Q: The target is a DUF5626 domain-containing protein from Levilactobacillus brevis: MAHSSALSWSASYTIVTSGNKIKNVSNIKVSTRLGAITKKYMVKDSASKVTLHLTRSIGAVKYQAALSAHMQKGKLYVTFT
The starting antibody Fv, with heavy (HC) and light (LC) chains each numbered sequentially, is: VH: QVQLKQSDAELVKPGASVKISCKASGYSYTFPAHHWVKQKPEQGLDWIGYIAMDEGVTKYNEKFKDKVTLTADKSSSTASMHLNSLTSEDSAVYFCKRFEGDGEYWGQGTTLTVSS VL: DILMTQSHKFMSTSVGDRVSITCKASQDDDDDLAWYQQKPGRSPKVLIYSASTRFTGVPDRFTGSGSGTDFTLTISNVQSEDLTDYFCQQTDDNSSTFGVGTKLELK

A: All structures and binding effects here are computed, with nothing measured in a laboratory.

Q: What does HC F31Q + HC F99Y do?

A: Predicted affinity is much lower, and the complex cannot be placed reliably. In the starting template, HC Phe31 lies against target Val25, Met42, Lys44 and Val50, and HC Phe99 against Lys44 and Ser46. Both mutations add polarity, which may suit these partly greasy surfaces poorly.

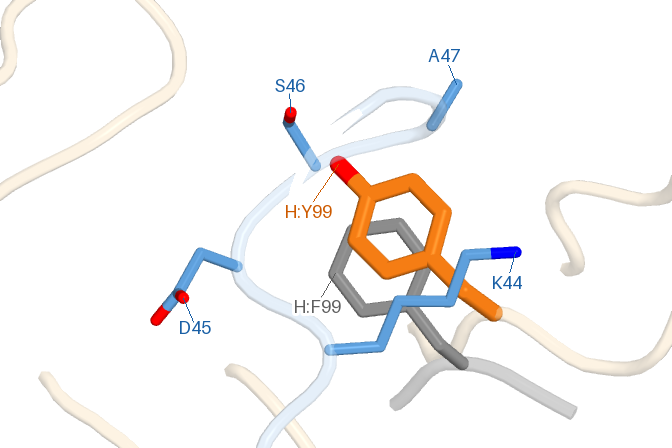
HC F99Y near target Lys44 and Ser46, with the old side chain gray, the new one orange and target residues blue. In every panel, a dashed line is a polar contact in that particular model; the description keeps to bonds found in a majority of the models.

Q: And HC H35Y + LC D30H?

A: Predicted affinity is essentially unchanged, so the template stays. HC His35 only grazes the target, whereas tyrosine hydrogen-bonds to the target's Lys44 backbone. LC residue 30 trades packing on target His70 for a backbone hydrogen bond to Gln72. New hydrogen bonds need not bring a net gain.

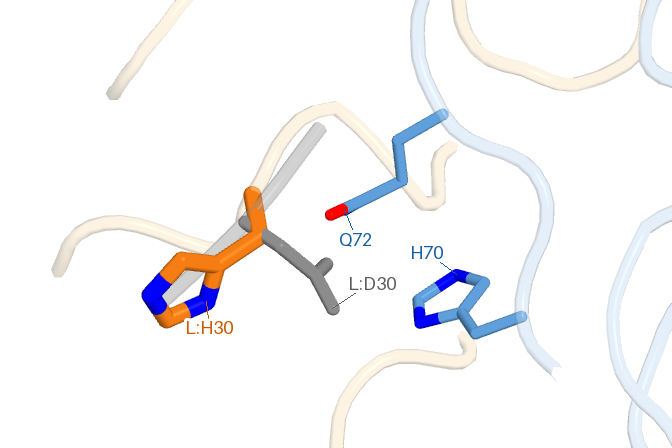
LC D30H beside target His70 and Gln72.

Q: What about LC T53D + LC D93S?

A: This candidate has much higher predicted affinity and becomes the template. In CDR-L2, Asp53 packs and hydrogen-bonds with target Asn20, which threonine only brushed. In CDR-L3, Ser93 rests on target Thr51, replacing an aspartate that hardly reached Lys49. HC His35 also gains a hydrogen bond to the target's Lys44 backbone. Better-matched polar contacts may explain the gain, but neither mutation can be credited alone.

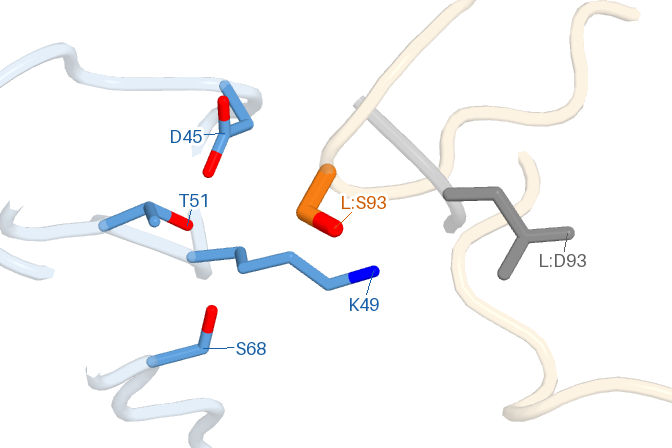
LC D93S with target Lys49 and Thr51.

Q: How does HC D102G + LC Y49R fare?

A: Predicted affinity falls sharply, with no dependable binding arrangement. HC Asp102 lay against target Lys21 and Lys23, and framework residue LC Tyr49 covered Asn20, Lys21 and Ala47. Removing an acid and adding a positive charge near lysines is plausibly unfavorable.

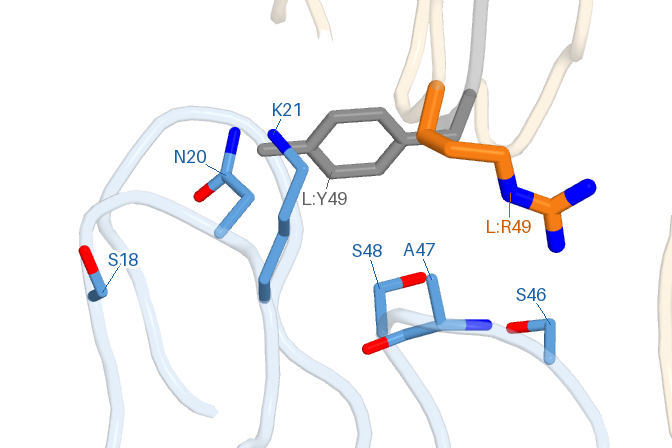
LC Y49R near target Asn20, Lys21 and Ala47.

Q: What follows from HC F99L + LC Y49E?

A: Predicted affinity is lower. HC Leu99 keeps target Lys44 and Ser46 but loses Asp45. LC Glu49 retains only target Ala47, despite a charge that could suit Lys21. The rings probably provide coverage that these replacements cannot.

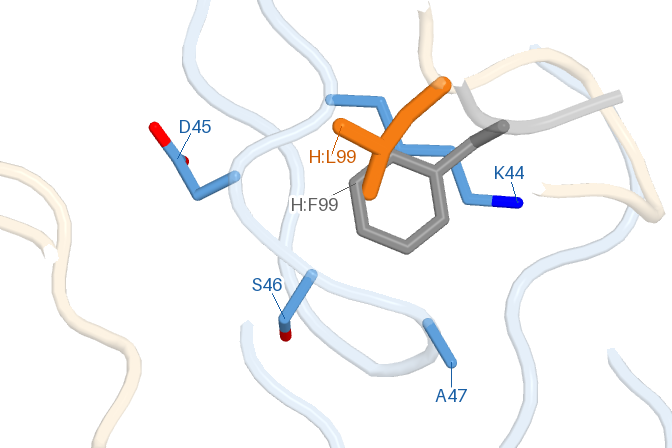
HC F99L beside target Lys44, Asp45 and Ser46.

Q: And HC D102Q + LC D31I?

A: The result is far lower predicted affinity. HC Gln102 still touches target Lys21 and Lys23, while LC residue 31 loses its faint contact with Gln72. Neighboring LC Asp30 loses its salt bridge to target Lys49. Shedding negative charge against this lysine-rich surface may be the cost.

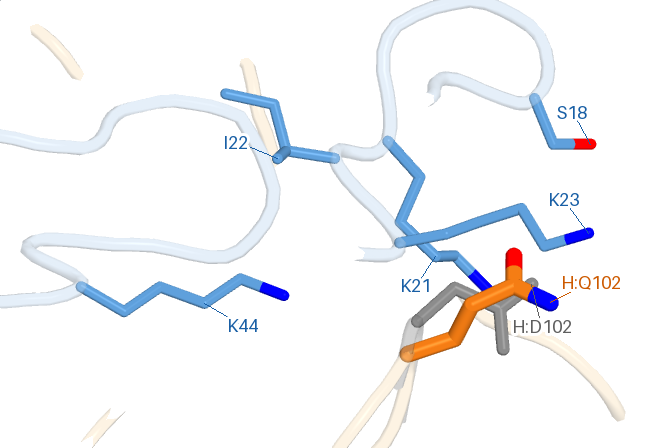
HC D102Q with target Lys21 and Lys23.

Q: What does HC F99E + LC D32Y give?

A: Predicted affinity drops a long way. Of the phenylalanine's target partners, HC Glu99 keeps only Lys44. LC Tyr32 packs on target Lys49 and hydrogen-bonds to His70, but gives up the aspartate's Lys49 salt bridge and Ser46 hydrogen bond. Its ring apparently cannot offset the combined losses.

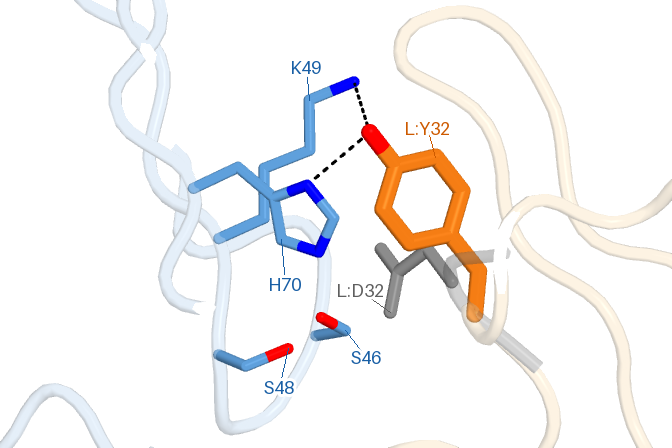
LC D32Y among target Ser46, Lys49 and His70.

Q: How about HC A33S + HC V57I?

A: Predicted affinity is higher, and both mutations join the template. Ala33 in CDR-H1 scarcely reached target Val43, whereas serine packs there and hydrogen-bonds to the Lys44 backbone. In CDR-H2, Ile57 meets target Lys39 and Tyr41 as valine did, perhaps filling the space better. Their separate contributions are unknown.

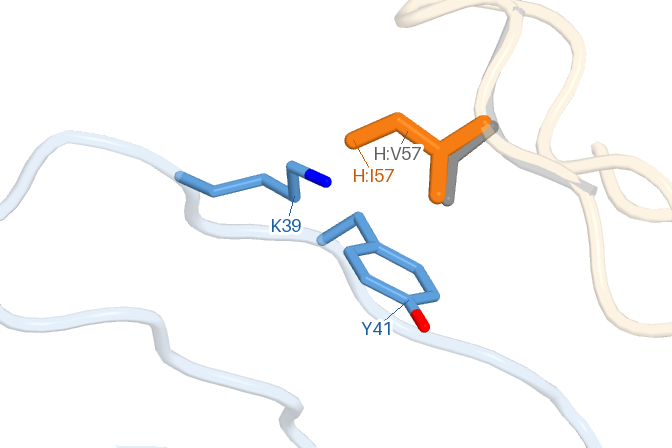
HC V57I against target Lys39 and Tyr41.

Q: What happens with HC F99I + LC D53Y?

A: This pair gives much lower predicted affinity. HC Ile99 misses target Ala47, which phenylalanine reaches in this template. LC Tyr53 still touches target Asn20 but without the hydrogen bond. HC Phe31 also loses target Ile22, Lys23 and Asn24, suggesting a wider shift in fit.

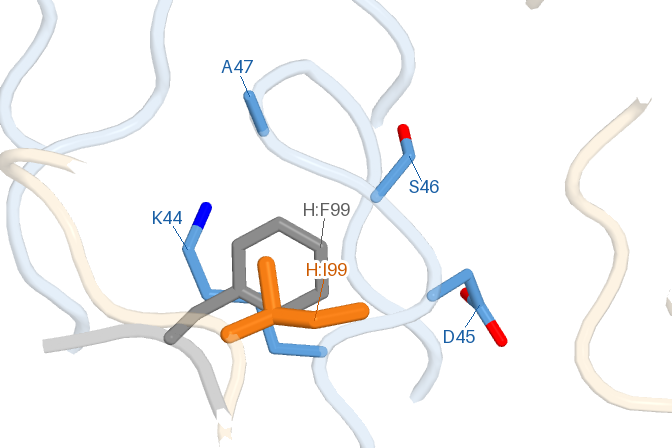
HC F99I near target Lys44, Ser46 and Ala47.

Q: And LC D30G + LC T91Y?

A: Predicted affinity is far lower. LC Gly30 gives up the salt bridge to target Lys49 and the packing on His70. LC Tyr91 keeps target Ser46, but loses threonine's Asp45 contact and backbone hydrogen bond to Lys49. LC Asp32 also loses its Lys49 salt bridge, so a weakened hold on that lysine is a likely cause.

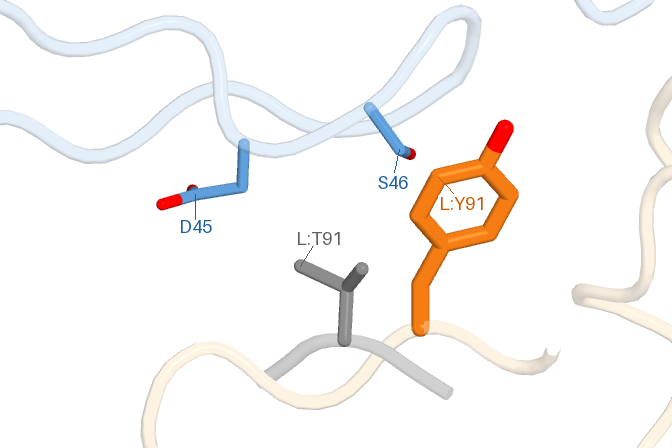
LC T91Y beside target Asp45 and Ser46.

Q: What comes of HC G101R + LC D32R?

A: Predicted affinity falls steeply, and the complex's geometry is uncertain. HC Gly101 sat at the edge of target Ile22 and Lys23, while LC Asp32 paired with Lys49 and hydrogen-bonded to Ser46 and Ser48. Arginines would bring bulk and probable repulsion to both sites.

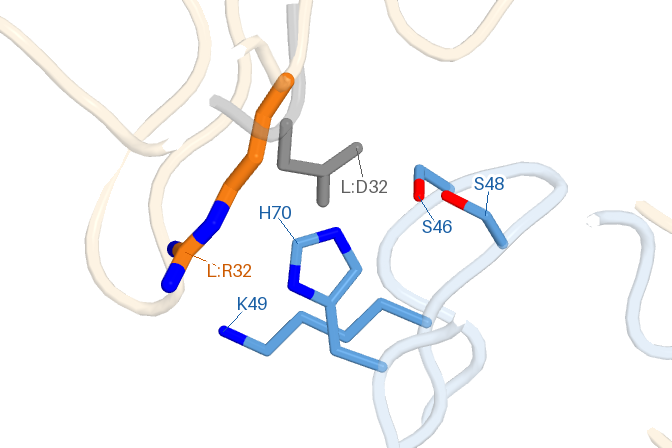
LC D32R near target Ser46, Ser48 and Lys49.

Q: What about LC D32E + LC Y49R?

A: Much lower affinity is predicted, without a trustworthy placement. LC Glu32 keeps the charge, though its length might disturb the bonds to target Ser46 and Ser48. LC Arg49 again replaces the ring beside target Lys21, so the loss cannot be pinned on glutamate.

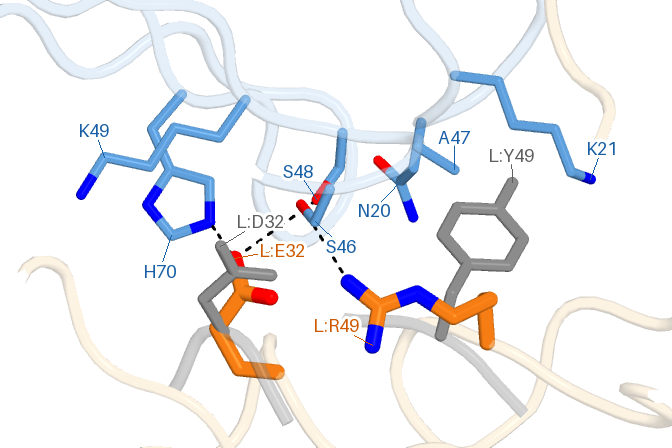
LC D32E + LC Y49R near target Lys21, Ser46, Ser48 and Lys49.

Q: How does HC F99L + LC D92N do?

A: Predicted affinity is much lower. HC Leu99 falls short of target Ala47, and LC residue 92 loses its marginal contacts with Asp45 and Lys49. HC Phe31 and Ser33 also lose some packing, so the missing ring may unsettle neighboring contacts.

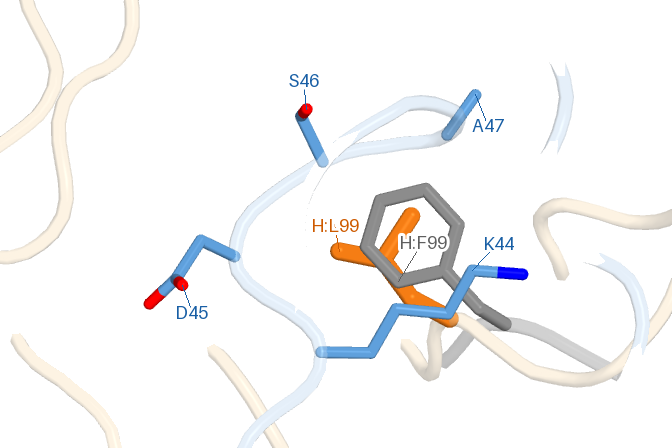
HC F99L with target Lys44, Ser46 and Ala47.

Q: And HC F99L + LC D53T?

A: Here too, predicted affinity is far lower. LC Thr53 keeps the hydrogen bond to target Asn20 but not the packing. HC Leu99 again misses target Ala47, with the same losses at HC Phe31 and Ser33. That repetition points toward leucine, although it never appears alone.

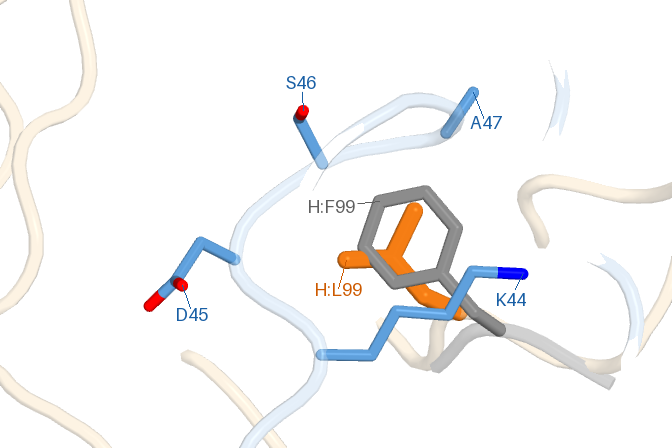
HC F99L beside target Lys44, Ser46 and Ala47.

Q: What does HC Y50F + HC E55Y do?

A: It leaves predicted affinity much lower. Lacking the hydroxyl, HC Phe50 keeps target Val43 but loses hydrogen bonds to Tyr41 and His53, along with packing on Tyr41. HC residue 55 moves from target Tyr41 to Lys39. The hydroxyl probably helps position CDR-H2, though the lost acid may also matter.

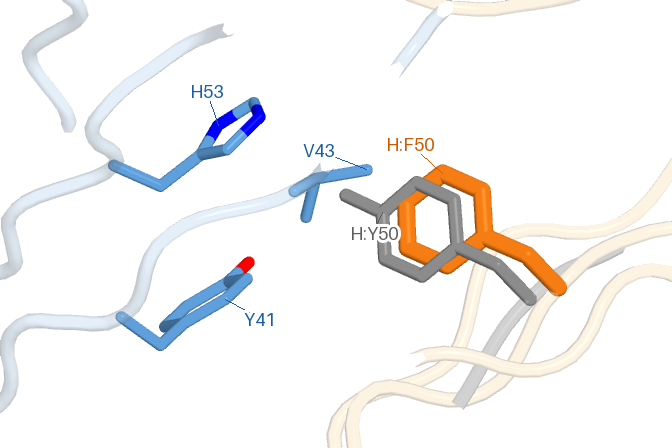
HC Y50F among target Tyr41, Val43 and His53.

Q: And LC Y49M + LC D53K?

A: Predicted affinity is far lower, and no reliable complex emerges. Methionine removes the LC ring covering target Asn20, Lys21 and Ala47. Lysine replaces the acid bonded to Asn20 and may be repelled by target Lys21.

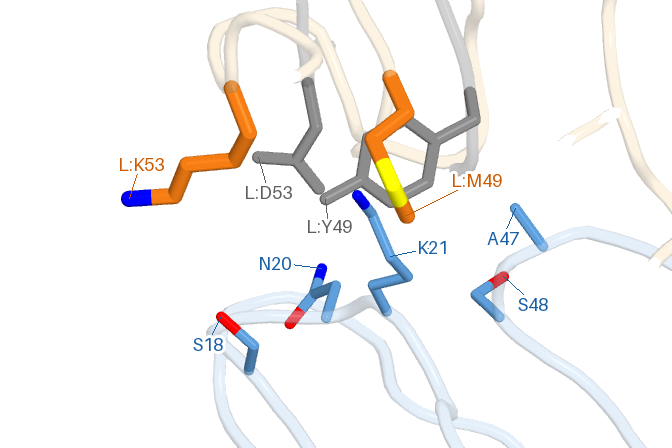
LC Y49M + LC D53K near target Asn20, Lys21 and Ala47.

Q: Which design is best overall?

A: The template carrying HC A33S + HC V57I + LC T53D + LC D93S, with a confidently modelled interface and much higher predicted affinity than the start: VH: QVQLKQSDAELVKPGASVKISCKASGYSYTFPSHHWVKQKPEQGLDWIGYIAMDEGITKYNEKFKDKVTLTADKSSSTASMHLNSLTSEDSAVYFCKRFEGDGEYWGQGTTLTVSS VL: DILMTQSHKFMSTSVGDRVSITCKASQDDDDDLAWYQQKPGRSPKVLIYSASDRFTGVPDRFTGSGSGTDFTLTISNVQSEDLTDYFCQQTDSNSSTFGVGTKLELK

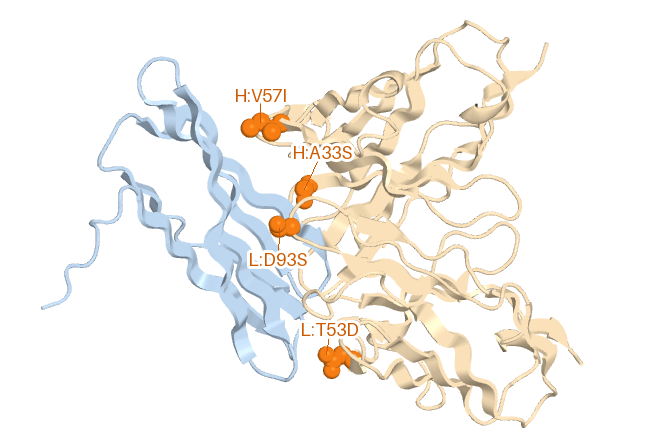
The final complex, with the target pale blue, the binder pale orange and the changed side chains as orange spheres.

Q: What does this target want from a binder?

A: The predictions favor aromatic coverage surrounded by short polar and acidic side chains, though paired mutations leave each position's share uncertain. HC Phe31 covers target Ile22 through Val25, HC Phe99 covers Lys44, Ser46 and Ala47, and LC Tyr49 covers Asn20, Lys21 and Ala47. HC Tyr50 offers a hydroxyl to target Tyr41 and His53, with hydrophobic HC Ile57 alongside.

Aspartates are favored at LC 30 and 32 for target Lys49, LC 53 for Asn20, and HC 102 near Lys21. Small hydroxyl-bearing residues suit HC 33 at the target's Lys44 backbone, LC 91 by Asp45 and Ser46, and LC 93 by Thr51.

The predictions argue against replacing those rings, stripping those acids, or adding arginine or lysine near the target's lysines.